# Nanobody mutations against a DUF3237 protein

The target is a DUF3237 domain-containing protein from Oscillospiraceae. Its site spans several β-strands and adjoining loops, mixing hydrophobic, polar and charged side chains.

Target sequence: MTELIVTINVTTYDAYMFDSENSRVVMIPFSGVAEGNYFAGKTIADGIDTQITAGGSFTLSARYMLEGTDRSGEKCRLFIENNGTSLDNCVPKIYTDSKELAFLESARLTADVECVANGVVVRIYMHS

Starting nanobody: EVQLVESGGGLVQAGGSLRLSCVASGIKVSKLLIAWYRQPPGNERDWVATIIGASTFYADSVKGRFTVSRDNAKNTLYLQMNSLEPEDTATYYCWDISRDIWGQGTLVTVSS

In silico complex, binder last:
Amino acid sequence: MTELIVTINVTTYDAYMFDSENSRVVMIPFSGVAEGNYFAGKTIADGIDTQITAGGSFTLSARYMLEGTDRSGEKCRLFIENNGTSLDNCVPKIYTDSKELAFLESARLTADVECVANGVVVRIYMHS
Amino acid sequence: EVQLVESGGGLVQAGGSLRLSCVASGIKVSKLLIAWYRQPPGNERDWVATIIGASTFYADSVKGRFTVSRDNAKNTLYLQMNSLEPEDTATYYCWDISRDIWGQGTLVTVSS
Repeated sequence: MTELIVTINVTTYDAYMFDSENSRVVMIPFSGVAEGNYFAGKTIADGIDTQITAGGSFTLSARYMLEGTDRSGEKCRLFIENNGTSLDNCVPKIYTDSKELAFLESARLTADVECVANGVVVRIYMHS
Repeated sequence: EVQLVESGGGLVQAGGSLRLSCVASGIKVSKLLIAWYRQPPGNERDWVATIIGASTFYADSVKGRFTVSRDNAKNTLYLQMNSLEPEDTATYYCWDISRDIWGQGTLVTVSS
């Protein structure tokens, strides 16, 4: 079974990049607004998406912390690290200080990332 | 399965404009990270522009003249080329960065 945990509407800001014979590195600052049945909240500082092409391979890694509320109405934080080899092949990890959401730390998760005009929409799914 | 097909190339006079298309199949264009490259006759491929999410980047030689964009409804990426110069003569390619997949290319010839 596949269940949607959270949708994050991401706004990206001016990115930084270099492109050399050995590597291409792109660093993209962003902010996000999360919505869903489990958690609703916003990033507490800009997140960073780092995309690296080197050694014949491509990787992306986005790290960010959100603050909001869990299903019980309690204030909490999520830290999300999303790693992938493409926008449709991403494996996020979630850490949290919420007792209600602690199960996400050991959950089998995937993320779907879709480009939109001002950034991306990230959808995180749990699989059981 | 993922394929990219460029089109829109042709012969244009210096100072003119062209819009190139990169049509994706096998995947939604909203799931792609794309760069445009060009290969002048007898030379190596040169980077032209990149679109990653909402961020765009341009080689210095094309800044202010070229614009990249994405049209999700048509599953197409565009390269708008304005104020073309003879030095812009090349075969233009789109490249799926994450999958290392190239299109076949489309030839642009800019005459004086």

All structures and outcomes here come from computational modelling, so they are plausible predictions that no measurement has verified. Each variant is compared with the parent, the best design so far, which carries forward unless replaced. Numbering runs sequentially along each chain, without an antibody scheme. Target residues are marked as such; all others belong to the nanobody.

## 1. Ser98Arg

Ser98Arg ranks far lower. Ser98, in CDR3, rests against target Phe58 and Ser86, whereas the arginine variant cannot be placed reliably on the target. The long, charged side chain probably does not fit here.

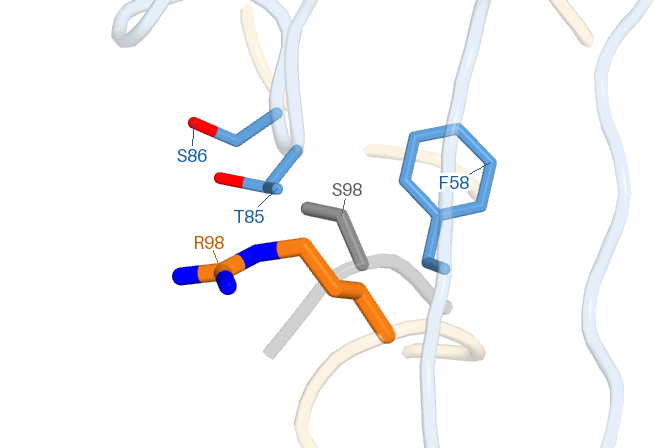
Ser98Arg near target Phe58, Thr85 and Ser86, with the old side chain gray, the new one orange and target residues blue. Throughout, dashed lines are the polar contacts of just the one model drawn; the discussion ignores those that don't recur across predictions.

## 2. Phe57Ser + Ser98Asp

Phe57Ser + Ser98Asp is predicted to impair binding severely. In CDR2, Phe57 covers target Ala15 and Met17, while serine only grazes the methionine. Asp98 keeps its neighbors and adds a hydrogen bond to the backbone of target Leu87. Lost hydrophobic cover, a charge beside an aromatic ring, or both could be responsible.

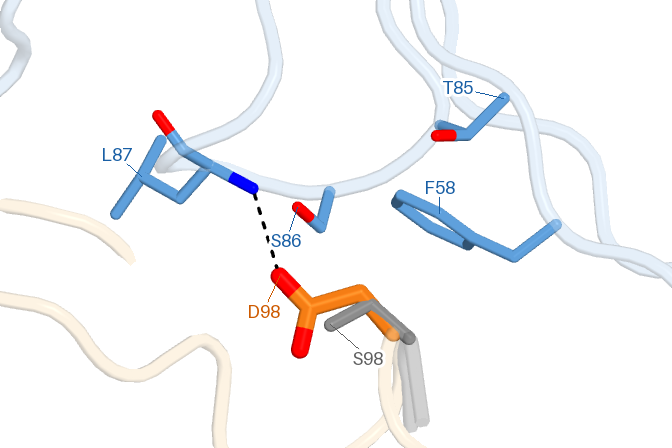
Ser98Asp with target Phe58, Thr85, Ser86 and Leu87.

## 3. Arg99His

Arg99His is predicted to be harmless but no help. The CDR3 salt bridge to target Asp88 becomes a hydrogen bond, and histidine also leans on target Ser86. These contacts seem an adequate substitute for the charge pair.

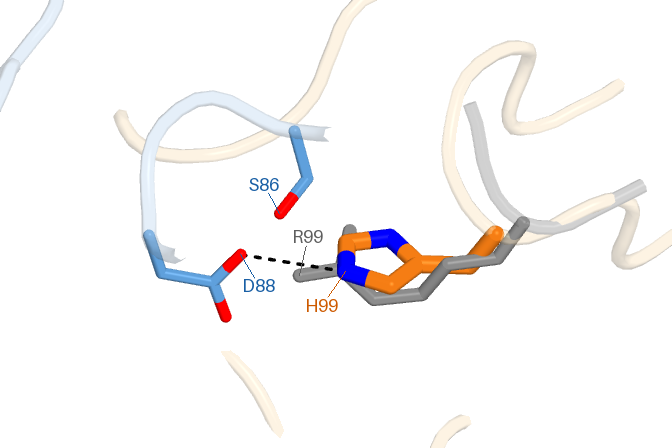
Arg99His with target Ser86 and Asp88.

## 4. Ser30Ile + Trp95Tyr

With Ser30Ile + Trp95Tyr, the ranking is essentially unchanged. In CDR1, Ile30 gives up serine's hydrogen bond to target Glu114 but keeps the backbone pairing with target Cys115. In CDR3, Tyr95 loses tryptophan's faint contact with target Arg24. Neither original side chain appears essential.

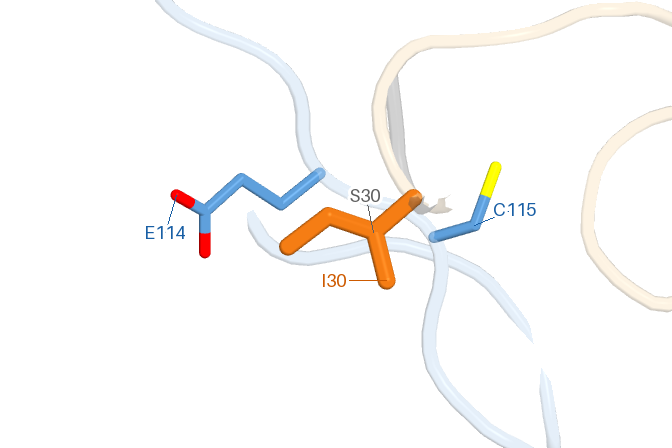
Ser30Ile with target Glu114 and Cys115.

## 5. Phe57Leu + Ser98Ala

Phe57Leu + Ser98Ala ranks higher and becomes the parent. Leu57 still covers target Ala15 and Met17, and Ala98 still meets target Phe58 and Ser86. Elsewhere, Leu33 reaches target Gln51, while Ser55 and Asn72 gain hydrogen bonds to target Thr12 and the Cys115 backbone, respectively. Smaller nonpolar side chains may let the loops settle better, though the credit cannot be divided between the mutations.

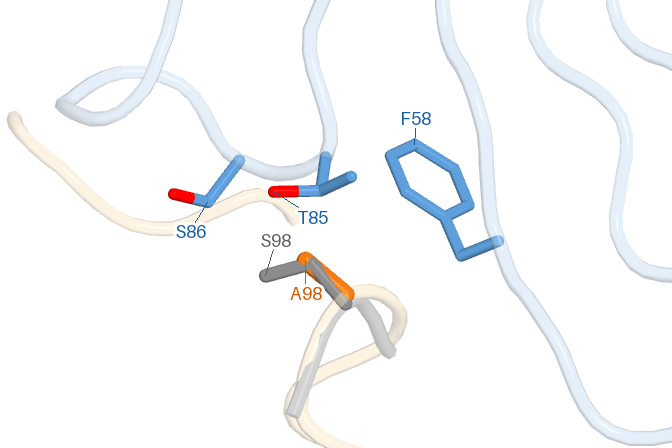
Ser98Ala with target Phe58, Thr85 and Ser86.

## 6. Ala98Leu

Ala98Leu makes the modelled interaction much weaker. Leucine touches the same target residues, Phe58 and Ser86, but contacts shift elsewhere: Lys31 gains a salt bridge to target Asp88, while Ser30, Leu33 and Ala54 each lose an interaction. Together with the arginine result, this suggests that position 98 has little room, even for hydrophobic bulk.

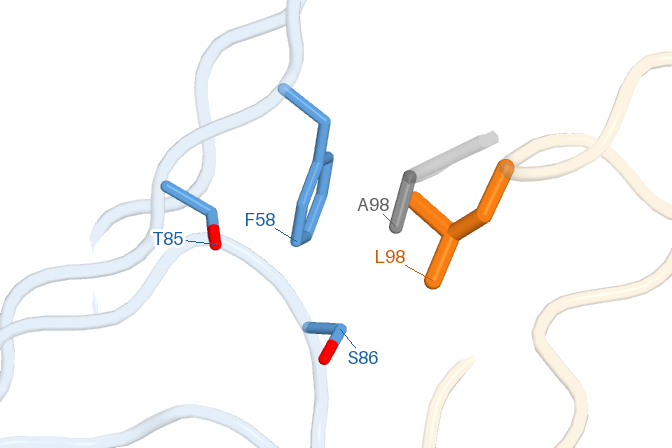
Ala98Leu with target Phe58, Thr85 and Ser86.

## 7. Ser30Asn + Ser55Pro

Ser30Asn + Ser55Pro ranks about level with the parent. Asn30 preserves the hydrogen bonds to target Glu114 and Cys115. In CDR2, Pro55 trades serine's hydrogen bonds to target Thr12 and Tyr13 for packing against target Tyr13 and Asp14. The gains and losses may cancel.

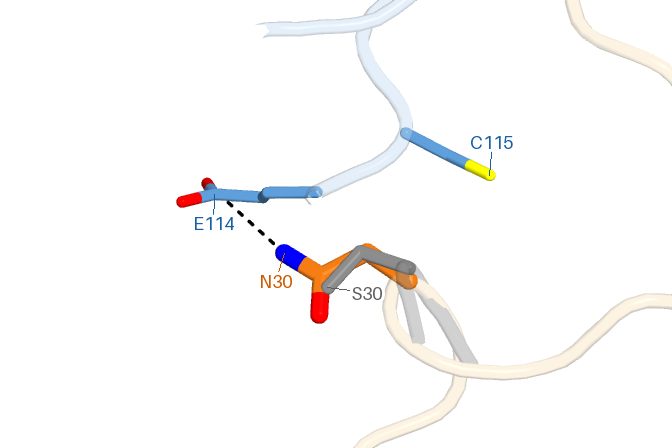
Ser30Asn with target Glu114 and Cys115.

## 8. Leu33Trp + Leu57Lys

By the model, Leu33Trp + Leu57Lys is far less likely to bind, and no dependable complex emerges. In the parent, CDR1's Leu33 nestles among target Gln51, Phe58 and Leu87, where tryptophan may be too large. Lysine also brings a charge to the nonpolar patch at target Ala15 and Met17. Either could disrupt the fit.

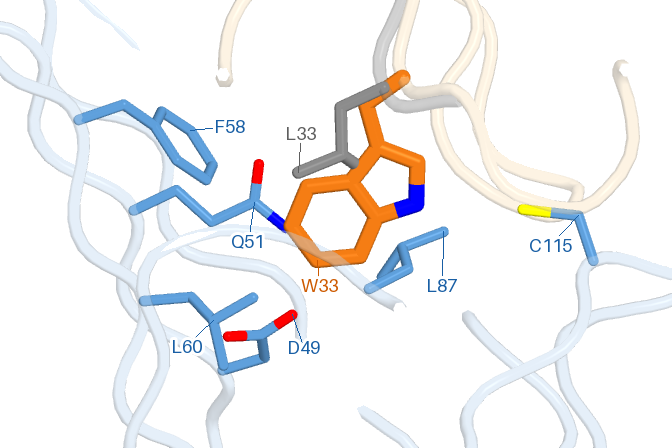
Leu33Trp near target Asp49, Gln51, Phe58, Leu60, Leu87 and Cys115.

## 9. Ala35Lys

Ala35Lys is predicted to be harmful. Alanine, at the end of CDR1, lightly touches target Arg24, whereas lysine brushes target Val26 and finds no acidic partner. An unpaired positive charge near the arginine is a plausible cost.

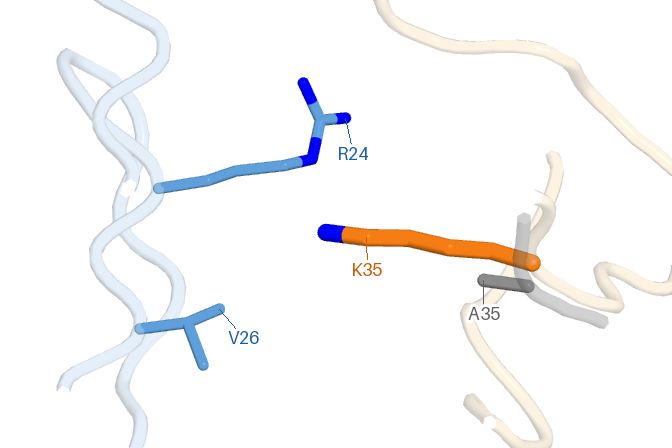
Ala35Lys with target Arg24 and Val26.

## 10. Ala54Asn

Ala54Asn is predicted to improve binding and is carried forward. In CDR2, alanine simply lies against target Asn118. Asparagine keeps that contact, reaches target Gly119, and hydrogen-bonds to both the backbone and side chain of target Thr12. The backbones of residues 52, 54 and 55 now bond to that threonine too. An amide can both donate and accept hydrogen bonds, which probably helps fasten the loop to this strand.

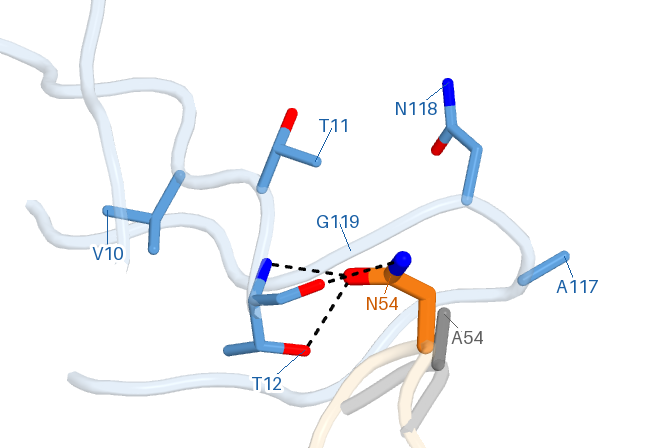
Ala54Asn with target Val10, Thr11, Thr12, Asn118 and Gly119.

## 11. Leu32Phe + Gly53Pro

Leu32Phe + Gly53Pro ranks far below the parent. In CDR1, residue 32 only skims target Leu87 before and after. In CDR2, proline turns glycine's light contacts with target Cys115, Gly119 and Val120 into firmer ones and forms a backbone hydrogen bond to target Thr12. However, Ile52 and Asn54 lose their backbone bonds to that threonine. The rigid ring may distort the loop, although Phe32 could also contribute.

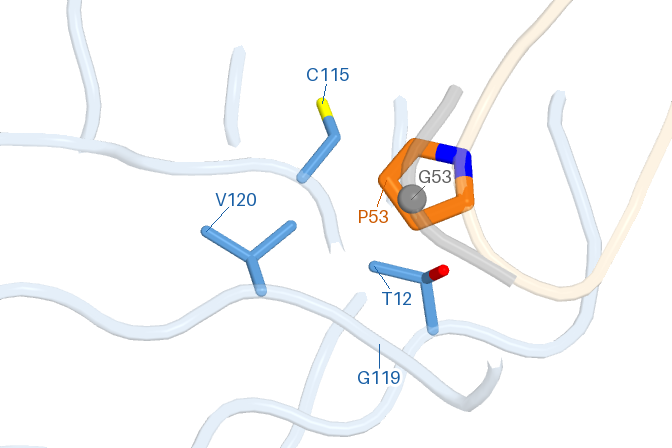
Gly53Pro with target Thr12, Cys115, Gly119 and Val120.

## 12. Thr50Val + Arg99Leu

The modelled interaction gets weaker with Thr50Val + Arg99Leu. In CDR2, Val50 replaces a hydrogen bond to target Arg24 with packing against it and target Met17. Leu99 forfeits the salt bridge to target Asp88 and, unlike histidine, offers no hydrogen bond instead. Both charged target residues lose a polar partner, and either loss may matter.

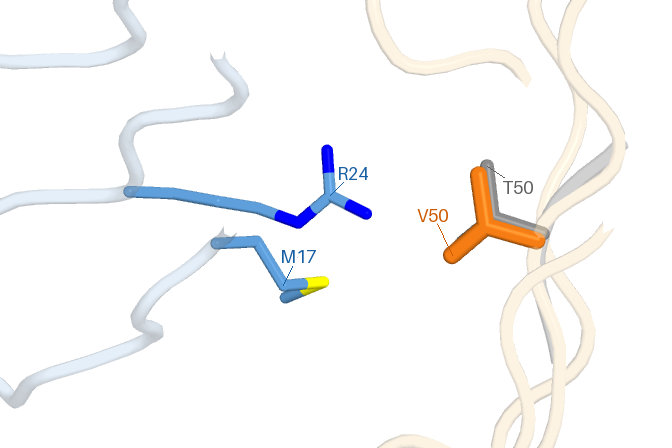
Thr50Val with target Met17 and Arg24.

## 13. Asn54Gly + Leu57Asn

Asn54Gly + Leu57Asn ranks lower. Gly54 retains a backbone bond to target Thr12 but loses the amide's bonds and the contacts with target Asn118 and Gly119. Asn57 still touches target Met17 and hydrogen-bonds to the backbone of target Ala15. The decline fits the value of Asn54, though a polar residue at 57 may add to it.

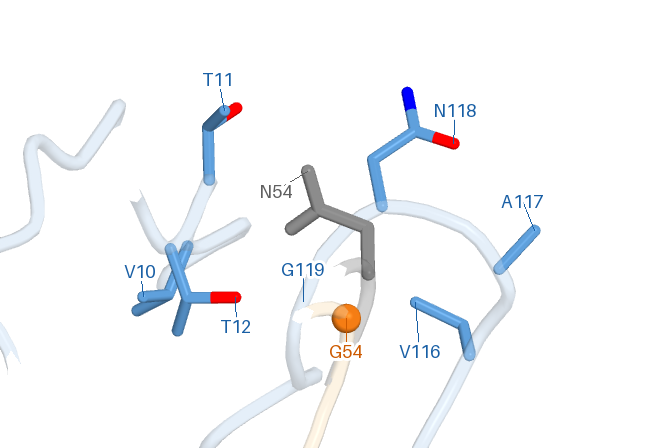
Asn54Gly with target Thr12, Asn118, Gly119 and nearby residues.

## 14. Leu32Phe

Leu32Phe alone is predicted to impair binding. Like leucine, the ring makes only glancing contact with target Leu87, now also with target Cys115, and Trp95 loses its contact with target Arg24. These small changes do not clearly explain the result. The drop is milder than in variant 11, which suggests that Pro53 adds its own penalty there.

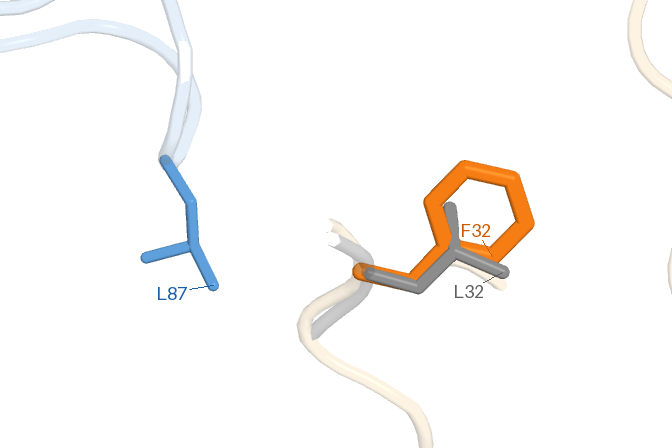
Leu32Phe with target Leu87.

## 15. Leu33Asp + Asn54Ala

Leu33Asp + Asn54Ala is much less likely to bind, by the model. Asp33 hydrogen-bonds to target Gln51 and stays near target Leu87, but leaves target Phe58. Ala54 loses its hydrogen bonds to target Thr12. Reversing a helpful mutation probably explains part of the drop, and a charge in a hydrophobic patch may explain the rest.

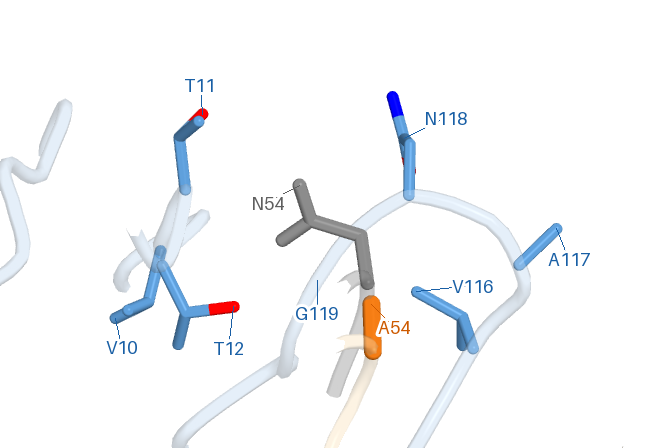
Asn54Ala with target Thr12, Asn118, Gly119 and nearby residues.

## 16. Leu33His

The ranking falls steeply with Leu33His. Histidine keeps leucine's contacts with target Gln51, Phe58 and Leu87 and adds a hydrogen bond to the glutamine, so the contacts alone do not explain the fall. A flat, polar ring may be costly to bury where an aliphatic side chain fits.

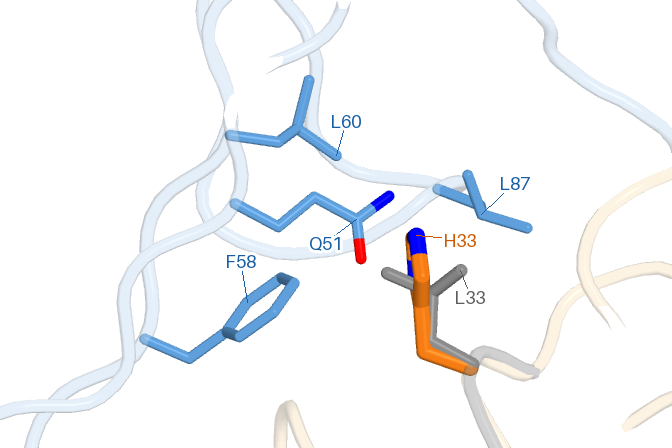
Leu33His with target Gln51, Phe58, Leu60 and Leu87.

## 17. Ser30Gly + Leu33Val

Ser30Gly + Leu33Val strengthens the modelled interaction and becomes the parent. Gly30 gives up the contacts with target Glu114 but preserves the backbone pairing with target Cys115. Val33 lets go of target Gln51 while holding target Phe58 and Leu87. Framework residues Tyr37 and Trp47 now meet target Asp19, and Ile97 reaches target Arg24. Trimming CDR1 may let the nanobody seat better, but neither mutation is tested alone.

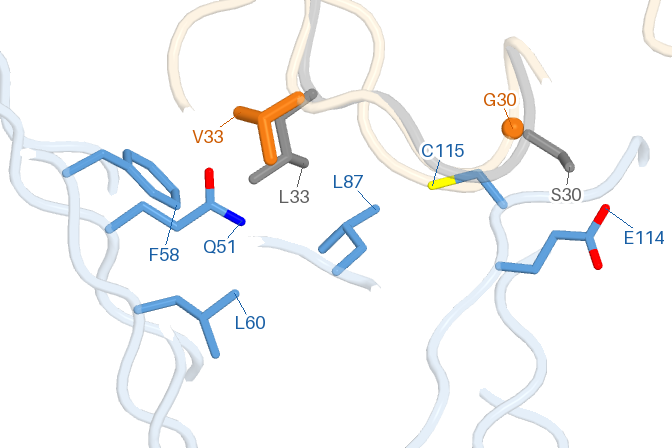
Ser30Gly + Leu33Val with target Gln51, Phe58, Leu87, Glu114 and Cys115.

## 18. Leu32Trp + Leu57Tyr

Leu32Trp + Leu57Tyr is predicted to be very harmful, and the model finds no trustworthy binding arrangement. Large aromatics replace one leucine at the edge of target Leu87 and another over target Ala15 and Met17. Crowding at 32 would agree with the Leu32Phe result, but the tyrosine may share responsibility.

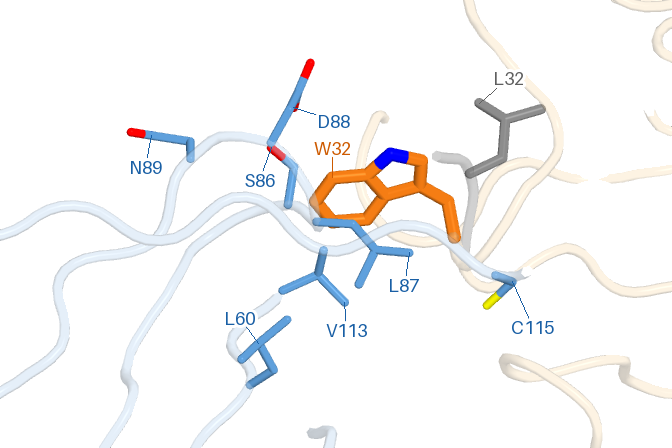
Leu32Trp laid onto the parent's pose, near target Leu60, Leu87, Val113 and Cys115.

## 19. Gly53Ser + Leu57Ile

Gly53Ser + Leu57Ile ranks far lower. Ile57 retains leucine's partners, target Ala15 and Met17. Ser53 presses against target Thr12 but loses glycine's light contacts with target Cys115, Val116, Gly119 and Val120. Ile52 loses its backbone bond to the threonine, and the framework releases target Asp19. As with proline, this hints that the loop needs glycine's small size or flexibility, though isoleucine's different branching could also matter.

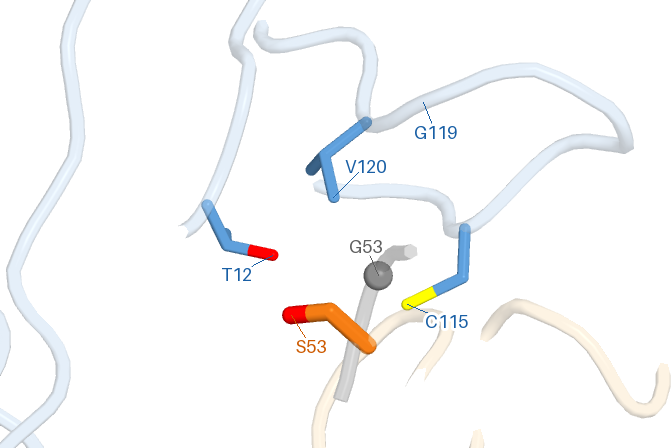
Gly53Ser with target Thr12, Cys115, Gly119 and Val120.

## The best design

Variant 17 is the best overall, carrying Ser30Gly + Leu33Val + Ala54Asn + Phe57Leu + Ser98Ala. It ranks far higher than the starting nanobody, and its interface is predicted with confidence.

Final sequence: EVQLVESGGGLVQAGGSLRLSCVASGIKVGKLVIAWYRQPPGNERDWVATIIGNSTLYADSVKGRFTVSRDNAKNTLYLQMNSLEPEDTATYYCWDIARDIWGQGTLVTVSS

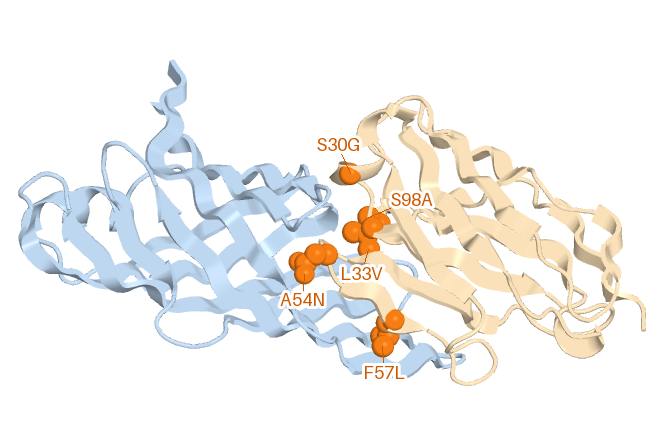
The whole final complex, with the target pale blue, the nanobody pale orange and side chains that differ from the start as orange spheres.

## What the predictions favor

The predictions favor compact, nonpolar side chains against the target's hydrophobic patches: valine or leucine at 33 against target Phe58 and Leu87, alanine at 98 against target Phe58 and Ser86, and leucine at 57 over target Ala15 and Met17. They also favor a CDR2 hydrogen-bonded to target Thr12, with asparagine at 54 and probably glycine at 53.

Position 30 pairs with target Cys115 through its backbone and tolerates varied side chains. Position 99 accepts arginine or histidine as a polar partner for target Asp88. The best design also keeps Lys31 paired with target Asp112, Tyr37 and Thr50 bonded to target Arg24, and Trp47, Ile52 and Ile97 as nonpolar support, although their individual contributions are not isolated.

The model disfavors large side chains at 98, aromatics at 32, lysine at 35, and polar or bulky residues at 33. Variants with serine, asparagine, lysine, tyrosine or isoleucine at 57 also rank lower, but always alongside another mutation. An added hydrogen bond appears useful only when the residue making it suits the space and polarity around it.